# Nanobody design against UDP-N-acetylglucosamine kinase

The target was UDP-N-acetylglucosamine kinase from Bacillota.

Target sequence: MKKTLILVAGMPGAGKTRFANYLSEKLQISLICKDKLKEIIWDKVHYDTTERTESKIYAGLAYDLSFYFCEMLMSTGQSIIFESNFTNAGVDIFQPMVQKYGYKVITVLFDGDSQVIHRRFVERDVTSERHPGLVSNDFFDDFEVFKKAAQNCGSFKYGDVMIYVDSTDYSKISYDDLIEKILSHK

Starting nanobody, numbered sequentially along the chain: QVQLQESGGGLVQAGGSLRLSCAASGRTLSNYIVGWFRQAPGKEREFVAAIGRTGVYTKYVDSVKGRFTISRDNSKNTVYLEMNSLKPEDTAVYYCGAIYYLDNLEFGEDEVDYWGQGTQVTVSS

Predicted complex (target, then binder):
């Protein structure tokens, strides 16, 4: 796959991270996962994730590092998987890179019934299975706050190709069919 | 950490034009999404326009589309709001706000990390 940026996007709890990891392993393409960078930063800094101003600074740092790595991979012509909760405002940094290095962009957008996905997201946070650096201070326990964020993520529109994934029911998703669809656009 | 100063406000006749500037000191604006907001007397502050870190992405409230243009010059550490065809309804204090962005939320004043002091725009009929 030549000079391709694959964005794996969608609301929190929509299952994009699991797919991004599968895709990376299957295609042997480097994965930039913004949440992994947040974990690394938190493990060293131990900032208060419930304090919005401080948490936002370190989340922003994780994004900036992600873009740095993305551009470095582009400078060597490597294909890239970049997984995050992308928003239209947040991706304008990609356009100069994509143009400069001549990349094709394929976006895989994970969406679905926001109530179902919210319940899934909240249940994961309560189980203490999430890394402490990923505990959100965005008040996503409140469904109306989550719903607004989900609508913003669901309106994300960027790239030469958009592939939409309904992740309401995980059992209806074939990862291999998604990969075949991605490869058909190479 | 970033300090913002608006300029370019004033009194103008309806149909006239103004150019607002938002200049930063302390740190560069190139790491920030910048928004313009306005507050009319007795009203809540409302979103007007925003521009992404590179200037590729812009967004406008519907009431100003086609009349206002947001732009940025990162080499001058400045964001501009060109306001044309001004109406009395545009009268407000205009604030710029810097957002150190990487949030899945849309633009809102709760997301603004640093505010300017504001500049008055008055449009007479």
């Amino acid at each position: 796959m030549k000079k391709t940026l694959i964005l794996v996007a969608g609301m929190p709890g929509a299952g994009k991270t699991r797919f991004a990891n599968y895709l990376s392993e299957k295609l042997q393409i480097s994965l930039i996962c913004k949440d992994k960078l947040k974990e690394i930063i938190w493990d060293k800094v131990h900032y208060d994730t419930t304090e919005r101003t401080e948490s936002k600074i370190y989340a922003g740092l994780a994004y900036d590092l992600s873009f740095y790595f993305c551009e470095m991979l582009m400078s060597t012509g490597q294909s890239i998987i970049f997984e995050s909760n992308f928003t239209n405002a947040g991706v304008d940094i990609f356009q100069p890179m994509v143009q400069k290095y001549g990349y094709k962009v394929i976006t895989v957008l994970f969406d679905g019934d926001s109530q179902v996905i919210h319940r899934r997201f909240v249940e994961r946070d309560v189980t203490s299975e999430r890394h402490p650096g990923l505990v959100s201070n965005d008040f996503f326990d409140d469904f109306e706050v989550f719903k607004k964020a989900a609508q913003n993520c669901g309106s994300f529109k960027y790239g030469d190709v958009m592939i939409y994934v309904d992740s309401t029911d995980y059992s209806k998703i074939s990862y291999d069919d998604l990969i075949e669809k991605i490869l058909s656009h190479k | 950490q970033v300090q913002l100063q608006e300029s370019g406000g004033g009194l103008v006749q309806a149909g006239g034009s103004l150019r607002l500037s938002c200049a930063a000191s302390g740190r560069t604006l190139s790491n920030y999404i910048v928004g313009w907001f306005r507050q009319a007397p007795g009203k809540e502050r409302e979103f007007v326009a925003a521009i992404g870190r590179t200037g590729v992405y812009t967004k406008y409230v519907d009431s100003v589309k086609g009349r206002f243009t947001i732009s940025r010059d990162n080499s001058k550490n400045t964001v501009y709001l060109e306001m044309n065809s001004l109406k009395p309804e545009d009268t407000a204090v205009y604030y710029c706000g810097a957002i150190y962005y990487l949030d899945n939320l849309e633009f809102g004043e709760d997301e603004v990390d640093y505010w300017g002091q504001g500049t008055q725009v008055t449009v007479s009929s």

All structures were predicted, and all effects on binding were computed from their interfaces rather than measured.

## Round 1

Mutating binder valine 56 to tyrosine, in CDR2, gave a predicted gain, and the variant became the parent. Valine had rested against target Asp92 and Gln95, with a backbone hydrogen bond to Asp92. Tyrosine kept these contacts, reached target Pro96 and hydrogen-bonded to target Gln99. Elsewhere, binder Tyr100 met target Lys56. The larger side chain probably helped by covering more of the helix that carries target Gln95.

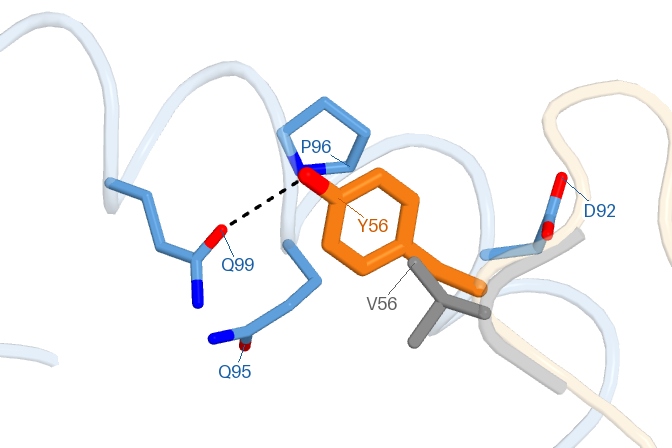
Binder valine 56 (gray) to tyrosine (orange), with target Asp92, Gln95, Pro96 and Gln99 in blue. Only one of the repeated predictions is pictured each time, with dashes for its possible hydrogen bonds; some don't hold up in repeat predictions, and the text doesn't count them.

## Round 2

Two CDR2 mutations, arginine 53 to glycine and tyrosine 57 to tryptophan, produced a large predicted loss and were discarded. In the parent, binder Arg53 formed a salt bridge with target Asp64 and touched target Ile93, while binder Tyr57 lay against target Asn88, Ala89 and Asp92. The variant could not be placed reliably on the target. The missing charge, a more flexible loop or the bulk of tryptophan could each have contributed.

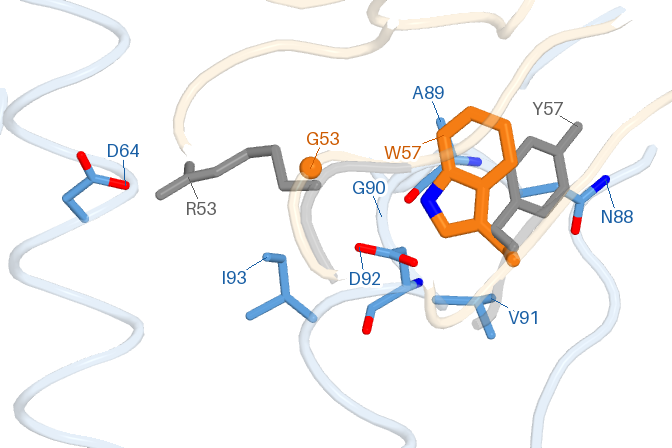
Binder arginine 53 to glycine and tyrosine 57 to tryptophan, overlaid on the parent's pose near target Asp64, Asn88, Ala89 and Asp92.

## Round 3

Changing binder tyrosine 57 to leucine left predicted binding essentially unchanged, so the parent was retained. Leucine traded contact with target Asn88 and Ala89 for Val91 and preserved the backbone hydrogen bond to target Asp92. Binder Tyr56 also reached target Val91, while binder Tyr100 lost target Lys56. An aromatic ring therefore seemed dispensable at position 57.

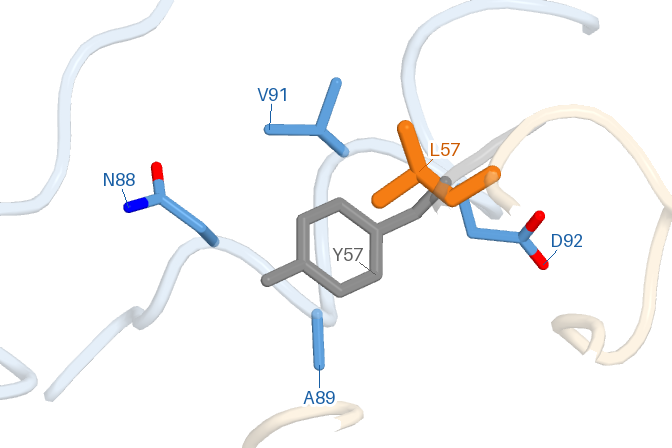
Binder tyrosine 57 to leucine, with target Asn88, Ala89, Val91 and Asp92.

## Round 4

A variant combining tyrosine 57 to asparagine in CDR2 with asparagine 104 to serine in CDR3 greatly underperformed in silico and was dropped. Binder Tyr57 had covered target Asn88, Ala89 and Asp92, and binder Asn104 had touched target Asn85. No dependable binding mode emerged for the variant. Smaller polar side chains may have supplied too little packing, although the two effects could not be separated.

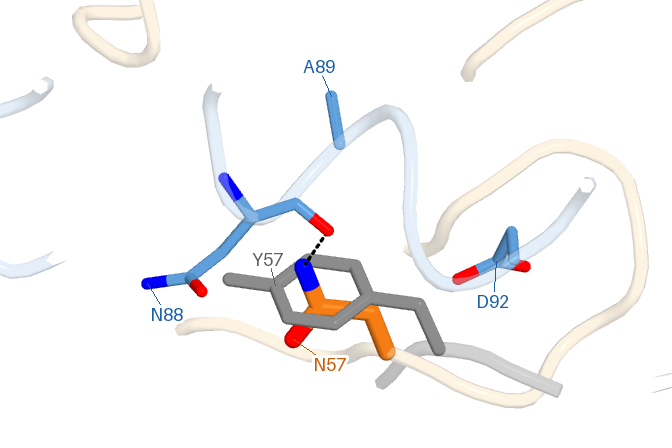
Binder tyrosine 57 to asparagine, with target Asn88, Ala89 and Asp92.

## Round 5

The CDR3 mutation glutamate 106 to aspartate was neutral in silico and was not kept. Both acids only grazed target Asn152, which may explain why length mattered little. Changes elsewhere appeared to offset one another: for example, binder Glu111 gained a salt bridge to target Lys56, while binder Asp103 lost one to target Lys34.

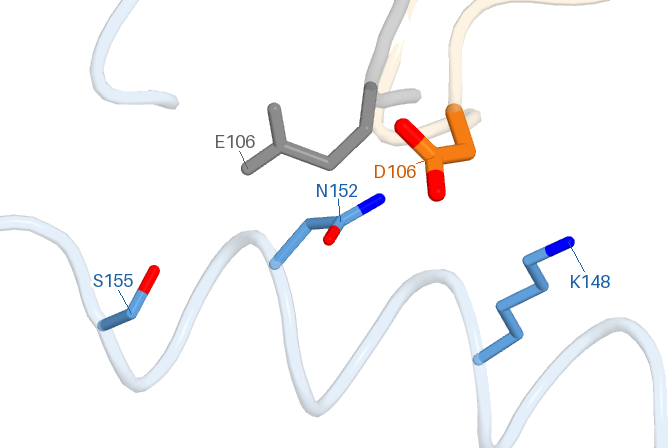
Binder glutamate 106 to aspartate, with target Lys148, Asn152 and Ser155.

## Round 6

With tyrosine 101 to arginine and aspartate 103 to arginine, both in CDR3, the nanobody was expected to be a much weaker binder, and the parent stood. Binder Tyr101 had lain along target Lys56, Ala59, Gly60 and Tyr63. Binder Asp103 had formed a salt bridge with target Lys34 and a hydrogen bond with target Tyr63. The new complex was too uncertain to interpret, but adding positive charge near these lysines plausibly introduced repulsion.

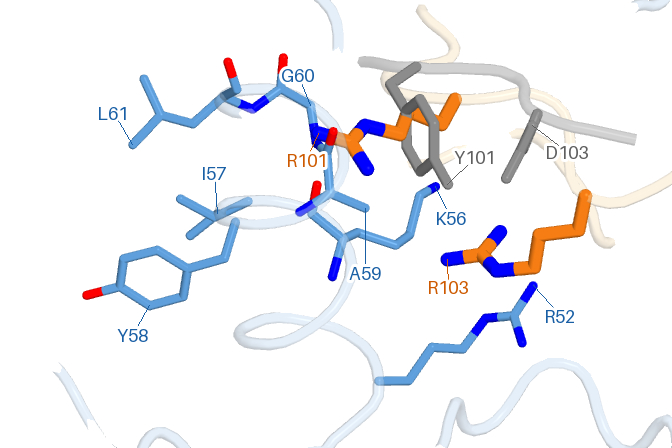
Binder tyrosine 101 and aspartate 103 to arginine, overlaid on the parent's pose near target Arg52, Lys56, Ala59 and Gly60.

## Round 7

Pairing threonine 54 to valine with tyrosine 57 to leucine in CDR2 caused a large predicted loss, and the pair was rejected. Binder Thr54 had hydrogen-bonded to both the side chain and backbone of target Asp92 and nestled against target Ile93 and Pro96. Valine, similar in size but lacking the hydroxyl, kept only its backbone hydrogen bond, and binder Leu57 contacted only target Asp92. Because the leucine alone had been neutral in round 3, the loss of the threonine hydroxyl was the likely cause.

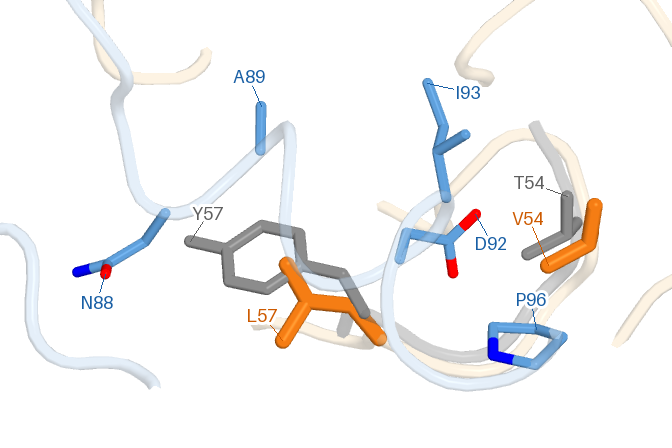
Binder threonine 54 to valine and tyrosine 57 to leucine, with target Asn88, Ala89, Asp92, Ile93 and Pro96.

## Round 8

Four CDR3 mutations were made together: leucine 102 to isoleucine, aspartate 103 to glutamate, asparagine 104 to phenylalanine and leucine 105 to tyrosine. The variant outperformed the parent in silico and replaced it.

Binder Asn104 had touched only target Asn85, whereas Phe104 also reached target Met11, Pro12, Asp138, Phe140 and Ala149 and made a backbone hydrogen bond to target Asn152. Binder Glu103 kept the salt bridge to target Lys34 and hydrogen-bonded to target Asn85 instead of Tyr63, though it sat near the like-charged target Asp35. Binder Tyr105 lay against target Lys148 and Ala149, where leucine had made little contact, and binder Ile102 remained peripheral. Filling a largely nonpolar pocket with an aromatic ring was a plausible source of the gain, but this round isolated no single mutation.

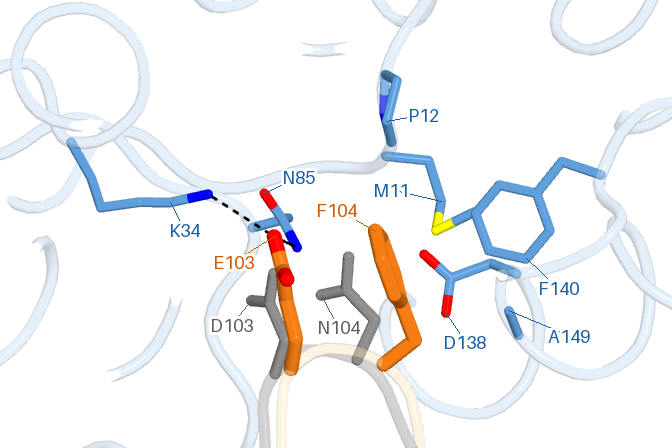
Binder asparagine 104 to phenylalanine and aspartate 103 to glutamate, with target Met11, Pro12, Lys34, Asn85 and Phe140.

## Round 9

Tyrosine 56 to arginine and tyrosine 57 to glutamine in CDR2 were combined with phenylalanine 104 to tyrosine and aspartate 113 to tyrosine in CDR3. The predicted loss was large, and none was kept. In the parent, the two CDR2 tyrosines lay around target Asp92, binder Phe104 occupied the pocket, and binder Asp113 formed a salt bridge with target Lys56. With all three sites altered and no trustworthy model of the complex, the cause remained unresolved.

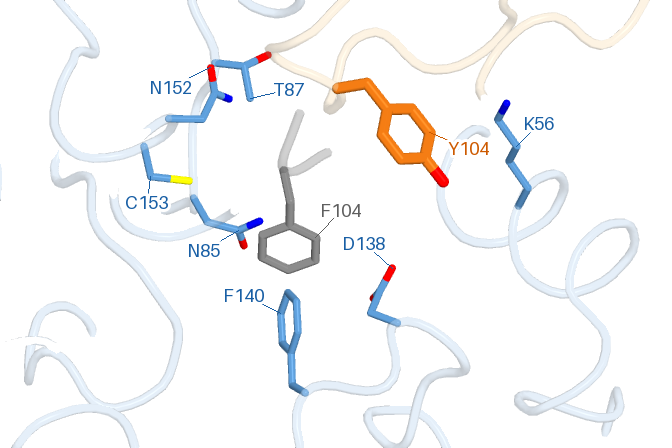
Binder phenylalanine 104 to tyrosine, overlaid on the parent's pose near target Asn85, Asp138, Phe140 and Asn152.

## Round 10

After mutation of glycine 55 to methionine in CDR2, the nanobody was expected to be a weaker binder, so glycine stayed. Glycine had only brushed target Asp92, and methionine found no consistent partner. Binder Tyr56 gained contact with target Pro96, but both it and binder Tyr57 lost their backbone hydrogen bonds to target Asp92. Glycine probably allowed the loop to turn so that its backbone faced this aspartate.

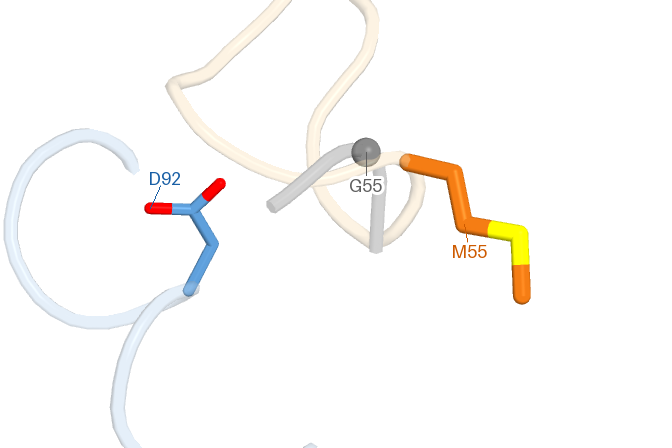
Binder glycine 55 to methionine, with target Asp92.

## Round 11

Isoleucine 33 to valine in CDR1, together with tyrosine 101 to glutamine in CDR3, brought no appreciable predicted change, and the parent was kept. Binder position 33 had little contact with the target in either form. Binder Gln101 retained target Gly60 and Tyr63 but gave up Lys56 and Ala59. Nearby, binder Ile102 reached target Thr87, and binder Glu103 exchanged its contacts with target Asn85 for a salt bridge to target Lys38. These shifts may have compensated for the missing ring.

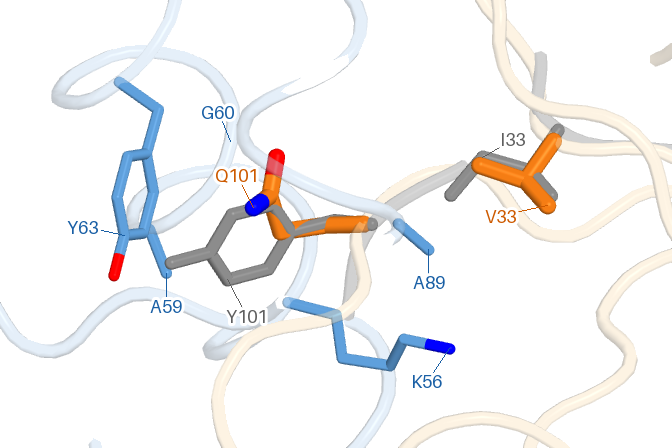
Binder tyrosine 101 to glutamine and isoleucine 33 to valine, with target Lys56, Ala59, Gly60, Tyr63 and Ala89.

## Round 12

A binder carrying tyrosine 57 to arginine and glutamate 103 to arginine underperformed severely in silico and was set aside. Binder Tyr57 had rested on target Asn88, Ala89 and Asp92, and binder Glu103 had paired with target Lys34. The variant's position on the target could not be established. As in round 6, arginine at 103 may have been repelled by that lysine, although it was never tested alone.

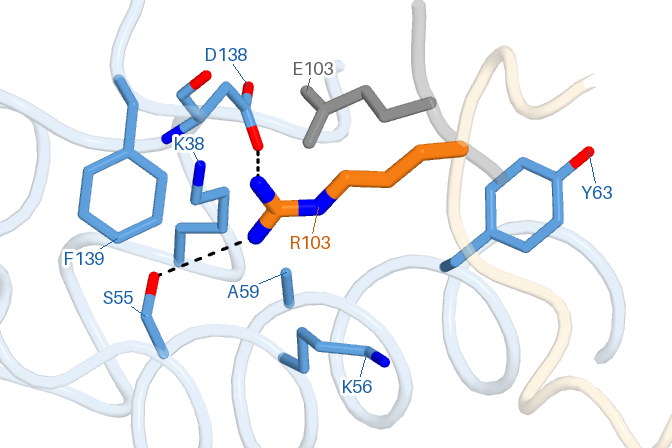
Binder glutamate 103 to arginine, with target Lys38, Lys56, Tyr63 and Asp138.

## Round 13

Four mutations restored starting binder residues: tyrosine 56 to valine, glutamate 103 to aspartate, phenylalanine 104 to asparagine and tyrosine 105 to leucine. The result was a predicted loss, leaving the parent in place. Binder Val56 matched the tyrosine's contacts, and binder Asp103 still paired with target Lys34. Binder Asn104, however, kept only the backbone hydrogen bond to target Asn152, and binder Leu105 traded packing against target Lys148 and Ala149 for a backbone hydrogen bond to target Thr87. This suggested, without proving, that the lost aromatic packing in CDR3 mattered most.

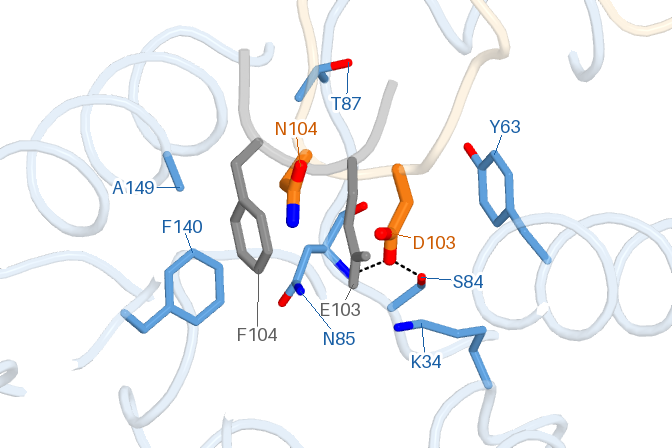
Binder phenylalanine 104 to asparagine and glutamate 103 to aspartate, with target Lys34, Tyr63, Asn85, Phe140 and Ala149.

## Round 14

Combining binder tyrosine 57 to leucine with glutamate 106 to aspartate yielded a predicted gain, and both were carried forward. Binder Leu57 swapped target Asn88 for Val91, a natural partner for an aliphatic side chain, and kept target Ala89 and Asp92. Binder Gly55 added a backbone hydrogen bond to target Asp92, and binder Tyr56 reached target Pro96. Binder Asp106 lost the glutamate's hydrogen bond to the backbone of target Asn88 and made only marginal contact.

A better-seated CDR2 may account for the gain. Each mutation had been neutral alone on an earlier parent, however, and the contacts did not reveal whether their pairing or the remodelled CDR3 made the difference.

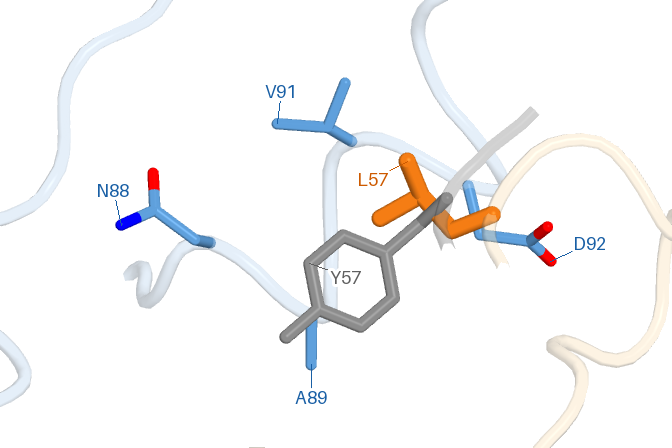
Binder tyrosine 57 to leucine, with target Asn88, Ala89, Val91 and Asp92.

## Round 15

With the single mutation phenylalanine 104 to valine, the binder underperformed in silico, and phenylalanine was retained. Valine still touched target Phe140 and Ala149 and kept the backbone hydrogen bond to target Asn152, but no longer reached target Met11, Pro12, Asn85 or Asp138. This isolated change suggested that the pocket rewarded size as well as hydrophobicity.

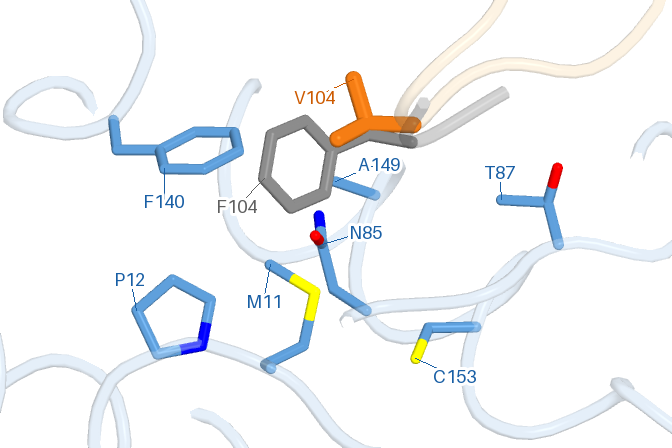
Binder phenylalanine 104 to valine, with target Met11, Pro12, Asn85, Phe140 and Ala149.

## Final design and target preferences

The best design came from round 14 and was expected to be a much stronger binder than the starting nanobody. It carried Tyr56 from round 1, Ile102, Glu103, Phe104 and Tyr105 from round 8, and Leu57 and Asp106 from round 14.

Final sequence: QVQLQESGGGLVQAGGSLRLSCAASGRTLSNYIVGWFRQAPGKEREFVAAIGRTGYLTKYVDSVKGRFTISRDNSKNTVYLEMNSLKPEDTAVYYCGAIYYIEFYDFGEDEVDYWGQGTQVTVSS

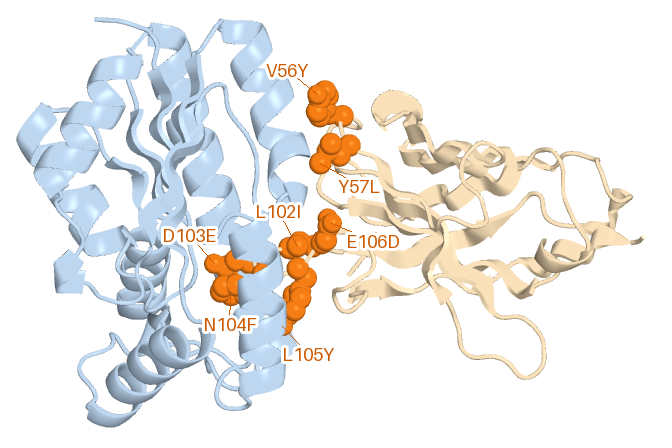
The final complex, with the target in pale blue, the binder in pale orange and side chains that differ from the start as orange spheres.

In CDR2, the predictions favored a loop whose backbone, from binder positions 53 to 57, hydrogen-bonded to target Asp92. A hydroxyl at 54 and glycine at 55 appeared to support this arrangement, with tyrosine at 56 and leucine or tyrosine at 57 covering the surrounding helix. Binder Arg53 paired with target Asp64, although its contribution was not isolated.

In CDR3, they favored phenylalanine at 104 in the pocket lined by target Met11, Pro12, Phe140 and Ala149, and an acid at 103 facing target Lys34. Binder Tyr100 and Tyr101 lay around target Gly60, while binder Glu109, Asp110, Glu111 and Asp113 complemented the positive charges of target Lys148, Lys56 and Arg52.

The predictions argued against valine at binder position 54, methionine at 55 and a small side chain at 104. Arginine at 101 or 103 and asparagine, glutamine or arginine at 57 also appeared best avoided, though these were tested only alongside other mutations.